A single tyrosine stands out in this site on the peptidoglycan lytic exotransglycosylase of Enterobacteriaceae. It sits on a target helix, and the first two helices of a 94-residue minibinder both rest against it. All structures and binding effects described here are computed predictions, and none has been measured.

The target sequence is: MKLRWFAFLIVLLAGCSSKHDYTNPPWNAKVPVQRAMQWMPISQKAGAAWGVDPQLITAIIAIESGGNPNAVSKSNAIGLMQLKASTSGRDVYRRMGWSGEPTTSELKNPERNISMGAAYLNILETGPLAGIEDPKVLQYALVVSYANGAGALLRTFSSDRKRRSAKSTIWMLTSSSIT

The starting binder is: SEKKKRRQVKLLMKQLGMQVVEILKRKRRNGGKSTDDDDAKYNKLHAIIQAALVVYKSPLDVEVLKELEEELVEKHPEEAEELEEFFENVFAAA

Modelled complex:
């Protein structure tokens, strides 16, 4: 039995660095969403625990990992909802009154990953996104903040006086209750 | 009000759309070459918009995105063809 296995693994790893040509559809949401839906029993449990819509959890699983509980990014985001132990994971631990951060093994566990991701969505909803009244607008803001970063939304408008006069995206959403 | 929701959704999508514009402008300034980081960000921005359309399946959100596309193309004529392609791929896959 020849060990052609190693040559195949090397080629497969090199292929993982390839970039999709944006002139062709780089991503079709239907398959990743279908894979993410396979975790719905866990997403429903976590959503109930944290007051988060399980469809929002499904969208984030599809975006972040395509439904792969073993996904690890180059920046060490781990699992179904792509949590980082030292940032989002630590924030969840702090919210729970715990010190330290989650292990890689914990973040690869589907139930623990989704539970912590839902907790992080609650942190975003009750912190930087507090005051968004419309449930649909809130769901979009949560997807954007989770996947693109809440700090990116804040930083985009805070360094430009013309953009600040047009109001930051988060400020516009949170201050609309005065209408 | 429905007008307020529509405006707020458009504002959120515009945040993503402006990031696509910035990536395309960098690519143009670099002689048509994009970095690995910009390619990954481009693909993630596409995934965010497309997944939201698929999960929530709102016809109003498609209308908002088409209005956003028209606005961005008008304001950024040098990126217009590539912007139109980005949104076409979002709509075709959703």
């Amino acid at each position: 039995m020849k060990l052609r296995w190693f040559a195949f693994l090397i080629v497969l790893l090199a292929g993982c660095s390839s970039k999709h040509d944006y002139t062709n559809p780089p991503w079709n949401a239907k398959v990743p969403v279908q894979r993410a839906m396979q975790w719905m029993p866990i997403s429903q449990k976590a959503g109930a625990a944290w007051g988060v819509d399980p469809q929002l959890i499904t969208a984030i699983i599809a975006i972040e990992s395509g439904g792969n509980p073993n996904a690890v990014s180059k920046s060490n985001a781990i699992g179904l909802m792509q949590l980082k132990a030292s940032t989002s994971g630590r924030d969840v631990y702090r919210r729970m009154g715990w010190s330290g951060e989650p292990t890689t093994s914990e973040l690869k566990n589907p139930e623990r990953n989704i539970s912590m991701g839902a907790a992080y969505l609650n942190i975003l909803e009750t912190g930087p996104l507090a005051g968004i009244e419309d449930p649909k607008v809130l769901q979009y803001a949560l997807v954007v903040s989770y996947a693109n970063g809440a700090g990116a939304l804040l930083r985009t408008f805070s360094s430009d006086r013309k953009r600040r006069s047009a109001k930051s995206t988060i400020w516009m959403l949170t201050s609309s209750s005065i209408t | 009000s429905e007008k307020k929701k529509r405006r707020q959704v458009k504002l959120l999508m515009k945040q993503l759309g402006m990031q696509v514009v910035e990536i395309l402008k960098r690519k143009r300034r670099n002689g048509g070459k994009s970095t690995d980081d910009d390619d990954a960000k481009y693909n993630k921005l596409h995934a965010i918009i497309q997944a939201a359309l698929v999960v929530y399946k709102s016809p109003l959100d498609v209308e908002v995105l088409k209005e956003l596309e028209e606005e961005l193309v008008e304001k950024h004529p040098e990126e217009a063809e590539e912007l139109e392609e980005f949104f076409e791929n979002v709509f075709a896959a959703a």

The tyrosine is the target's Y140. Each mutant is made from the current lead and compared with it, beginning with the starting binder.

## L12A

The binder's L12, in helix 1, lies against target residues Y140, A141, T169 and L173. What happens when L12A cuts it back to a methyl group?

The substitution is predicted to be tolerated, with no gain, so it is not kept. Alanine only grazes the target's Y140, V144, L153 and F157, but the binder shifts and its R7 forms a salt bridge with target D160. New contacts may offset the lost packing.

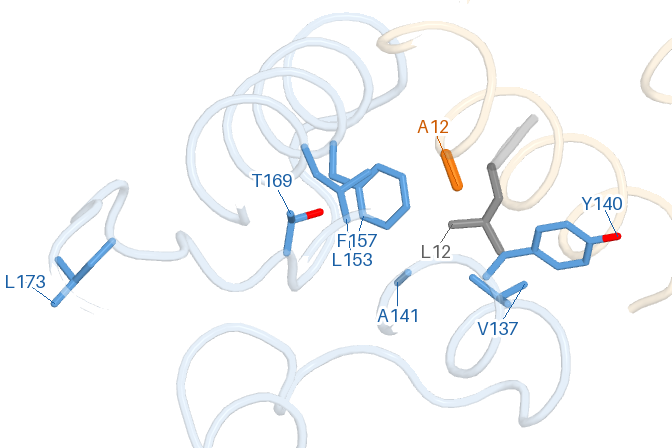
L12A, with the old side chain in gray, the new one in orange, and target residues including Y140, A141 and L173 in blue. These views use one predicted model apiece and draw its polar contacts as dashes; the discussion ignores those that don't recur across predictions.

## Q19R

Farther along helix 1, Q19 hydrogen-bonds to the target's N148. How does the longer, charged side chain of Q19R fare?

The predicted effect is negative, and glutamine stays. Arginine hydrogen-bonds to both the side chain and backbone of N148, yet the binder moves, parting its L11 from target M172 and its Q15 from target L153. Making room for arginine probably costs more than the added bond returns.

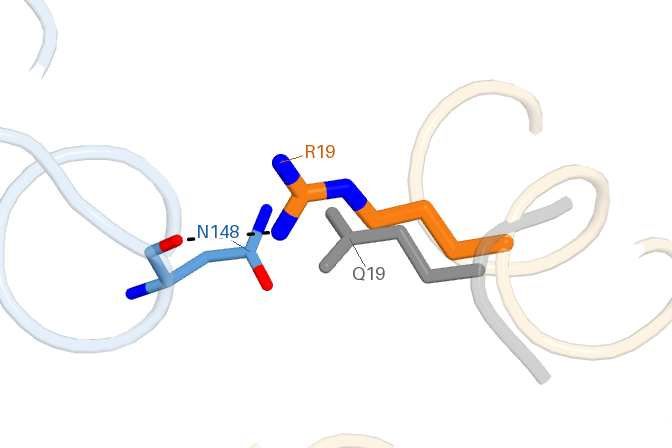
Q19R beside the target's N148.

## K5Q

Near the start of helix 1, K5 rests on the target's D134 in a salt bridge. What follows when K5Q removes the charge?

This mutant is predicted to be advantageous and becomes the current lead. Glutamine hydrogen-bonds to D134 and touches target K136, while a shift brings binder H46 onto target W27 and binder N89 onto target P26. The benefit may come from this repositioning as much as from the local bond.

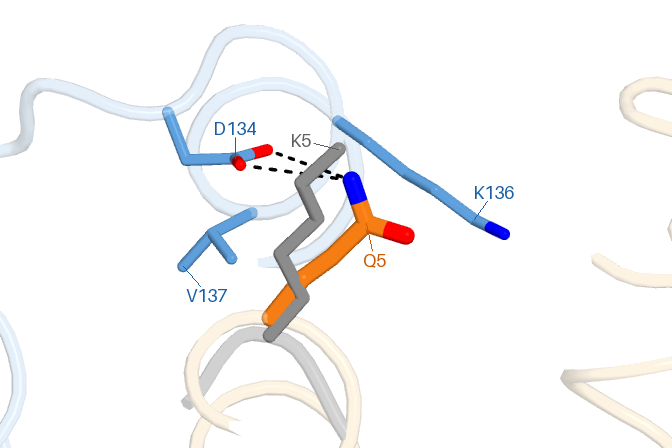
K5Q with the target's D134, K136 and V137.

## S58D

In the loop after binder helix 2, S58 hydrogen-bonds to the target's K136. Does it matter if S58D offers that lysine a negative charge?

The predicted effect is neutral, and serine is retained. Aspartate does form a salt bridge with K136, but charged groups must give up water to pair, which may leave little advantage over the hydrogen bond.

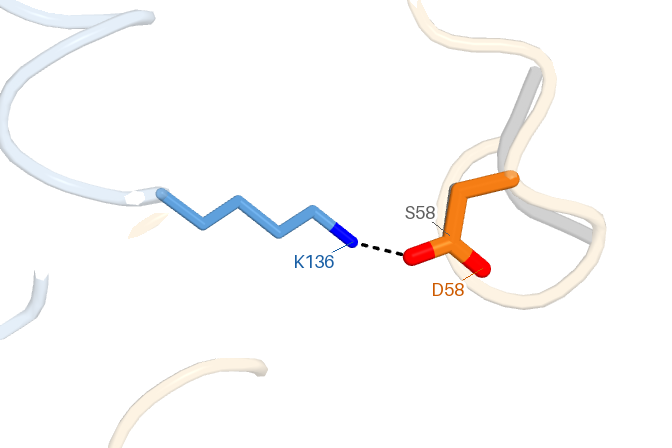
S58D next to the target's K136.

## K44H

K44, in binder helix 2, forms a salt bridge with target E64, and it both touches target A147 and hydrogen-bonds to its backbone. What does K44H do here?

Histidine is predicted to be tolerated, though it is not adopted. It keeps only the packing against A147, which suggests that the lysine's two polar interactions contribute little on balance.

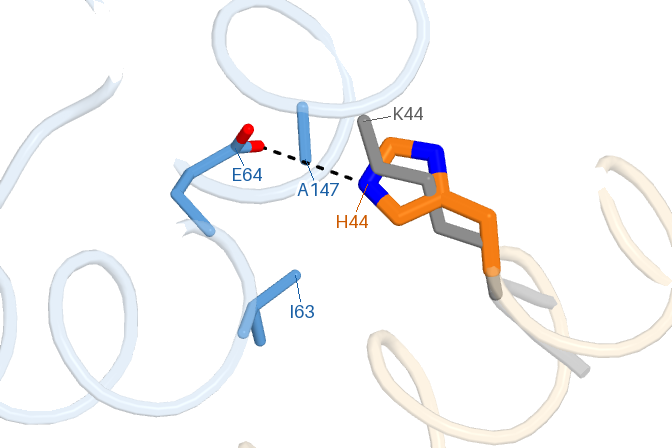
K44H among the target's I63, E64 and A147.

## K27R

K27 of binder helix 1 leans on the target's Y22. K27R keeps the charge but spreads it over a broader, flatter tip. Is that a meaningful difference?

The mutant is predicted to be tolerated, leaving the current lead in place. The binder shifts and arginine finds no lasting partner on the target, so the lysine's contact with Y22 appears dispensable.

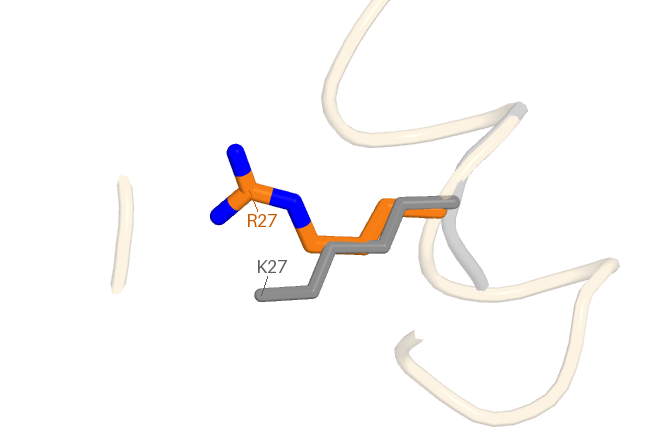
K27R, with the old binder overlaid on the new pose and no target residue near enough to draw.

## L12F

In the current lead, the binder's L12 touches target Y140, A141 and L173. How does this hydrophobic patch receive the aromatic ring of L12F?

The substitution is predicted to be severely damaging and is dropped. Phenylalanine reaches target V137, A141 and L173 but no longer Y140. In helix 2, binder A52 also loses Y140, and H46 loses target W27. Since alanine is tolerated here, excess bulk is the likely problem, with the ring perhaps prying helix 2 from its contacts.

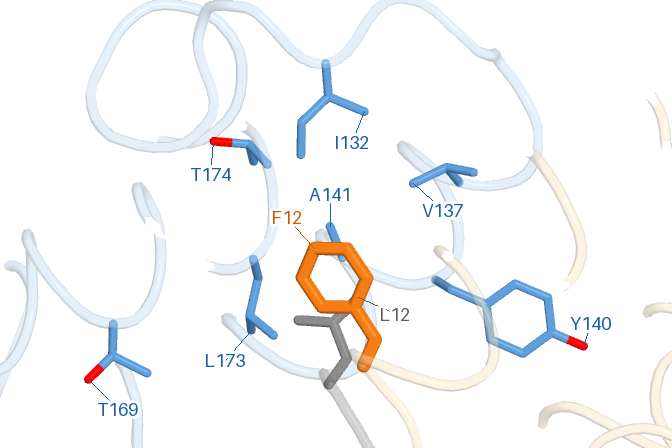
L12F amid target residues including V137, Y140, A141 and L173.

## N89P

N89, in binder helix 4, touches P26 in a target loop. What comes of N89P, which puts a proline into that helix?

The predicted effect is neutral, and asparagine stays. Proline makes no persistent target contact and binder H46 leaves target W27, while binder L11 and Q15 gain target T169 and L153. Proline usually disrupts helices, but so near the chain's end any distortion may matter little.

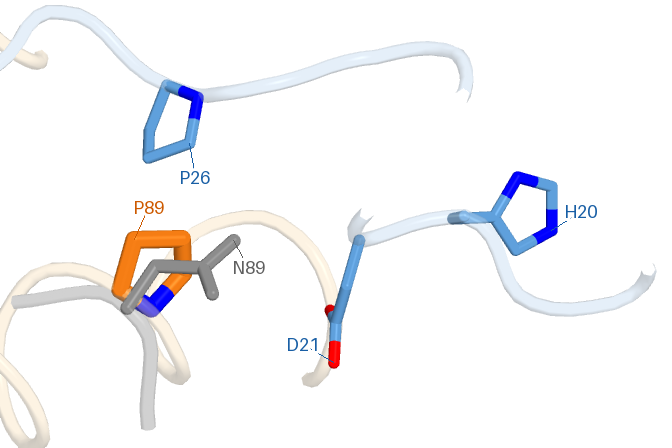
N89P near the target's H20, D21 and P26.

## Q8M

Q8 of binder helix 1 lies against target V137 and L173 and hydrogen-bonds to the L173 backbone. How does the nonpolar side chain of Q8M compare?

It is predicted to be tolerated and is not carried forward. Methionine keeps both packing partners without the hydrogen bond, and binder I48 loses touch with target N148. Extra hydrophobic burial may roughly repay these losses.

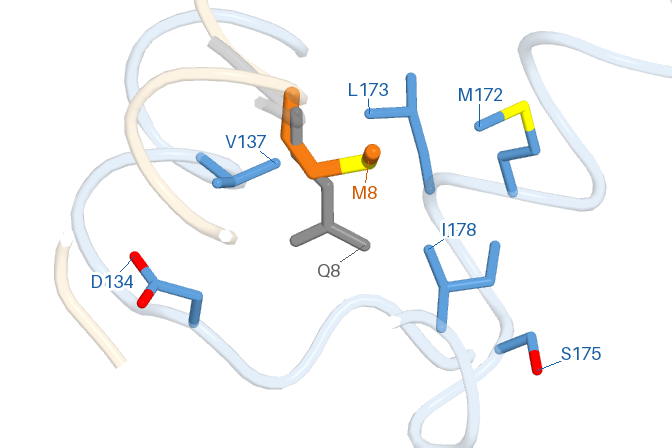
Q8M with target residues including V137, M172 and L173.

## Q5R

The binder's Q5 hydrogen-bonds to target D134 and touches K136. What if Q5R returns a positive charge to this position?

The predicted effect is neutral, so glutamine remains. Arginine lies along target D134, K136 and V137 without forming a salt bridge. Because it matches glutamine, charge removal alone is unlikely to explain the earlier gain over lysine. How each side chain fits may count for more.

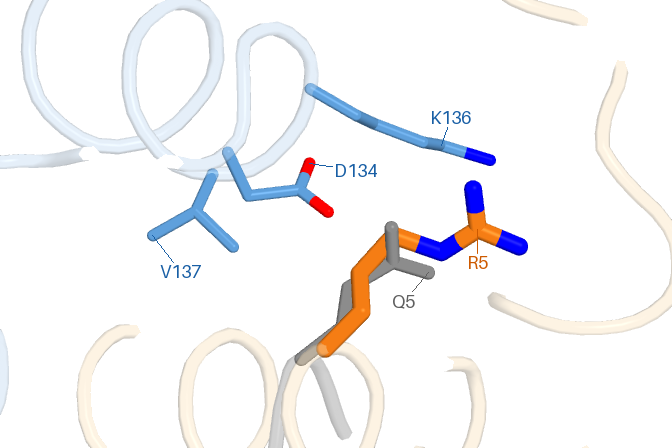
Q5R against the target's D134, K136 and V137.

## R7E

R7, in binder helix 1, only brushes the target's I178. Does reversing its charge with R7E change anything?

The reversal is predicted to be tolerated, and the current lead keeps arginine. Glutamate has no stable contact with the target. In this pose the position probably faces mostly solvent, where either charge is comfortable.

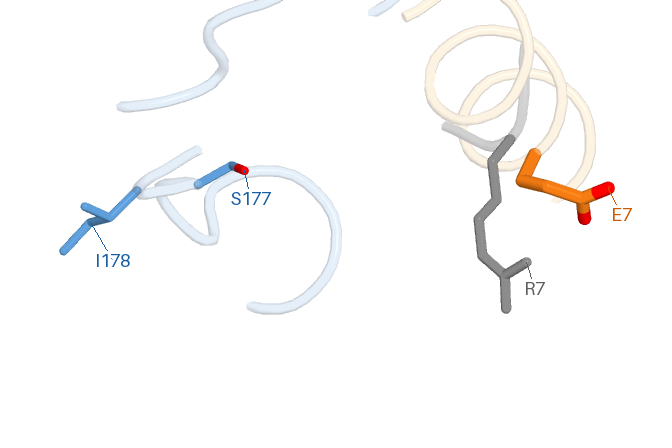
R7E near the target's S177 and I178.

## L16A

In the middle of binder helix 1, L16 sits against target V144 and N148. What is the result of shortening it with L16A?

The predicted effect is strongly negative, and leucine stays. Alanine has no sustained contact with the target. Binder L12 picks up target V137 and binder D39 hydrogen-bonds to target Y22, but these do not compensate. The substitution probably leaves a gap where leucine buries hydrophobic surface.

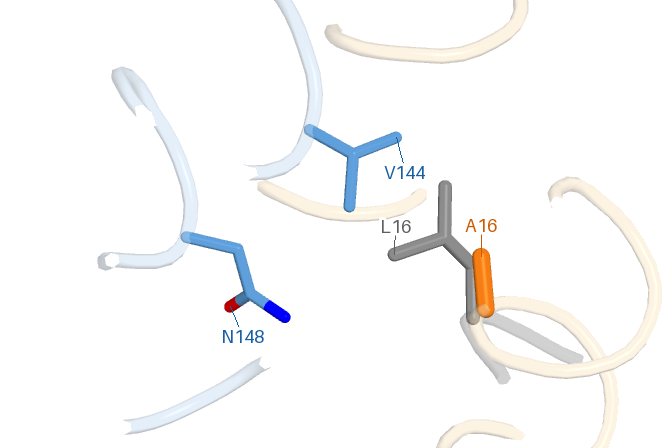
L16A opposite the target's V144 and N148.

## N89S

The binder's N89 still rests on target P26. How does N89S, with its smaller polar side chain, behave in helix 4?

Serine is predicted to be tolerated, without displacing the current lead. It holds no regular target contact, while binder L12 gains target L153. Two substitutions now give up the P26 contact without penalty, suggesting that it is peripheral.

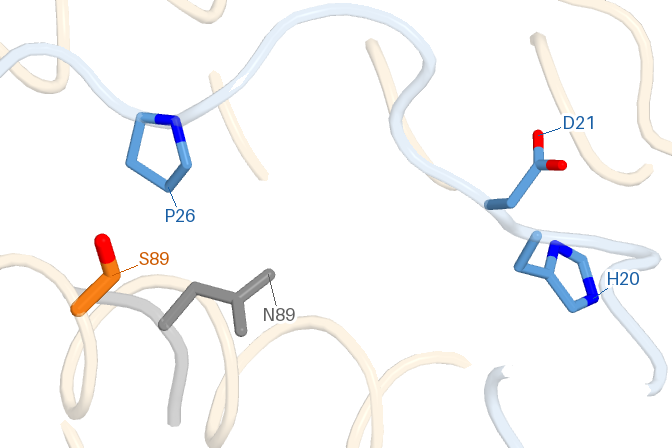
N89S with the target's H20, D21 and P26.

## L11R

L11 of binder helix 1 touches the target's M172. What happens when L11R exchanges this hydrophobic residue for a long, charged one?

The predicted effect is neutral, and leucine is retained. Arginine lies against target M172 and S175 and hydrogen-bonds to both backbones, and binder H46 gains target P26. The cost of immobilizing and dehydrating arginine may cancel those additions.

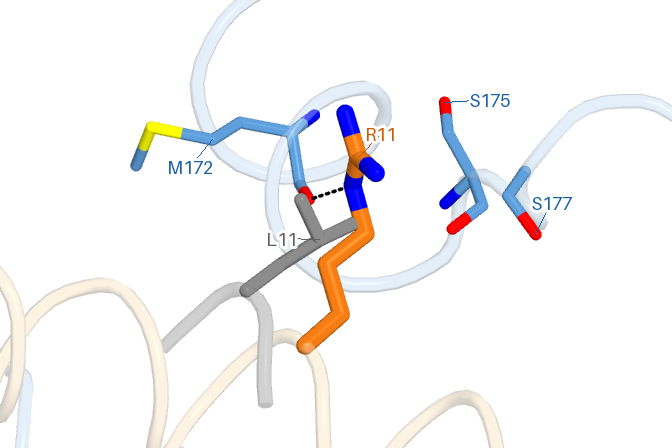
L11R beside the target's M172, S175 and S177.

## A51V

A51, in binder helix 2, contacts the target's W27 and I63. A51V adds two methyl groups. How does the site respond?

Valine is predicted to be advantageous, and it joins K5Q in the current lead. It keeps both partners and also reaches target A29, V33, A59 and A62, apparently filling a hydrophobic hollow that alanine leaves partly empty. Elsewhere, binder K4 gains a salt bridge with target E133, while binder Q50 loses its packing against W27.

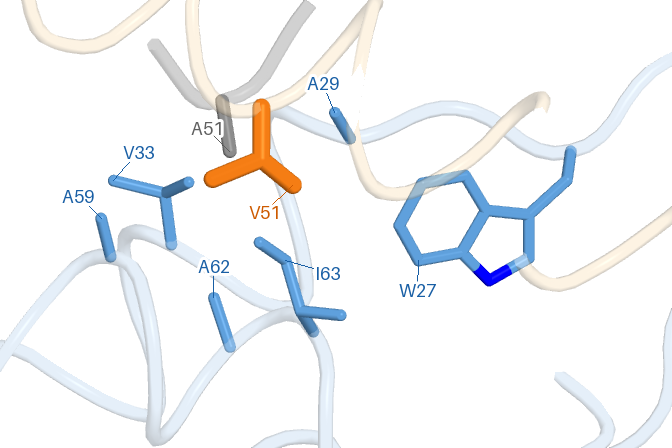
A51V among the target's W27, A29, V33, A59, A62 and I63.

## L12A with Q5 and V51

The binder's L12 now touches target Y140, A141, L153 and L173. What does L12A do in a binder carrying K5Q and A51V?

Here the predicted effect is positive, and the mutant becomes the current lead. Alanine merely skims target L153 and F157. The binder shifts, its R7 leaving target I178 for a salt bridge with D160 and a contact with the like-charged R164. Binder K4 and Q8 lose their bonds to target E133 and L173.

A small side chain may let helix 1 settle better once V51 fills its hollow. However, the R7 bridge also forms in the earlier, neutral L12A mutant, so it cannot explain the gain alone, and either Q5 or V51 could be what makes the difference.

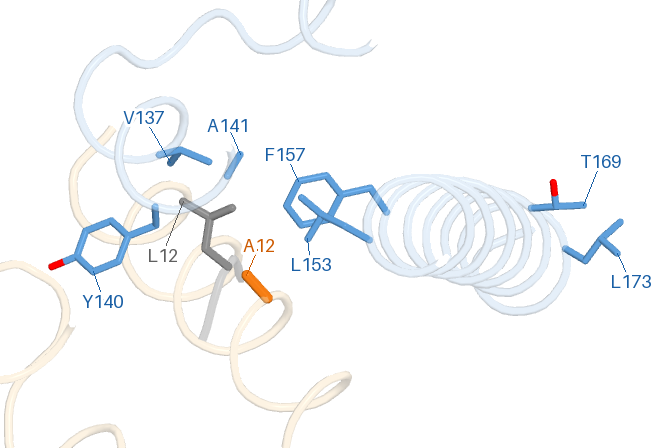
L12A with target residues including Y140, L153, F157 and L173.

## M13I

M13, in binder helix 1, now makes only glancing contact with target Y140 and V144. Does the branched side chain of M13I alter things?

It is predicted to be tolerated and is not kept. Isoleucine just brushes V144, so neither residue seems to bear much of the interface in this pose.

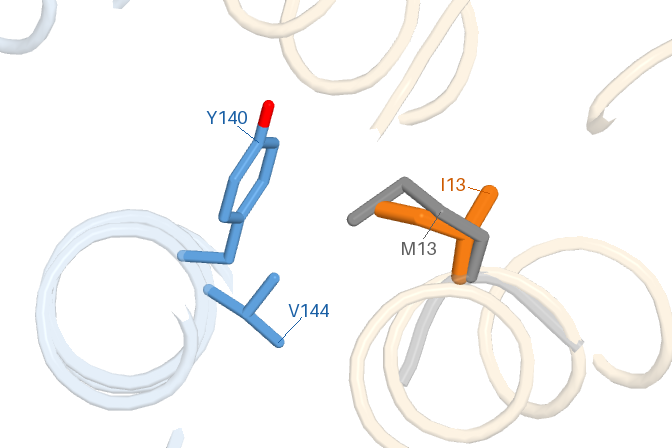
M13I near the target's Y140 and V144.

## What this target wants

The best design overall carries K5Q, L12A and A51V. It is predicted to be far better than the starting binder, and its interface is modelled with confidence.

Its sequence is: SEKKQRRQVKLAMKQLGMQVVEILKRKRRNGGKSTDDDDAKYNKLHAIIQVALVVYKSPLDVEVLKELEEELVEKHPEEAEELEEFFENVFAAA

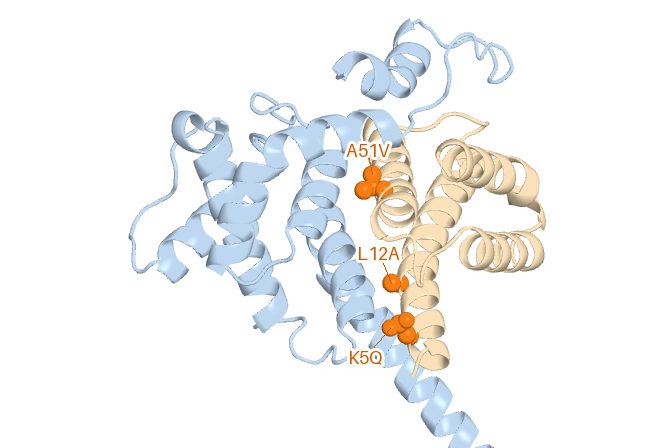
The whole complex, with the target in pale blue, the binder in pale orange, and the K5Q, L12A and A51V side chains as orange spheres.

The predictions favor hydrophobic side chains sized to their places on two binder helices. Position 16 needs the reach of leucine toward target V144 and N148, and position 51 prefers valine to alanine beside target W27, V33, A59 and I63. Position 12 does best with alanine when Q5 and V51 are present. Binder V9, A52, Y56, P59 and L60 surround the target's Y140 in the final model, although no mutant tests them.

Among the binder's polar positions, the predictions favor glutamine or arginine over lysine at 5, facing target D134, and glutamine at 19, facing target N148. Positions 7, 8, 11, 13, 27, 44, 58 and 89 accept the substitutions tried, though R7E is tested only before R7 pairs with target D160. The predictions argue against phenylalanine at 12, alanine at 16 and arginine at 19, and against assuming that an extra hydrogen bond or salt bridge improves the fit of the whole binder.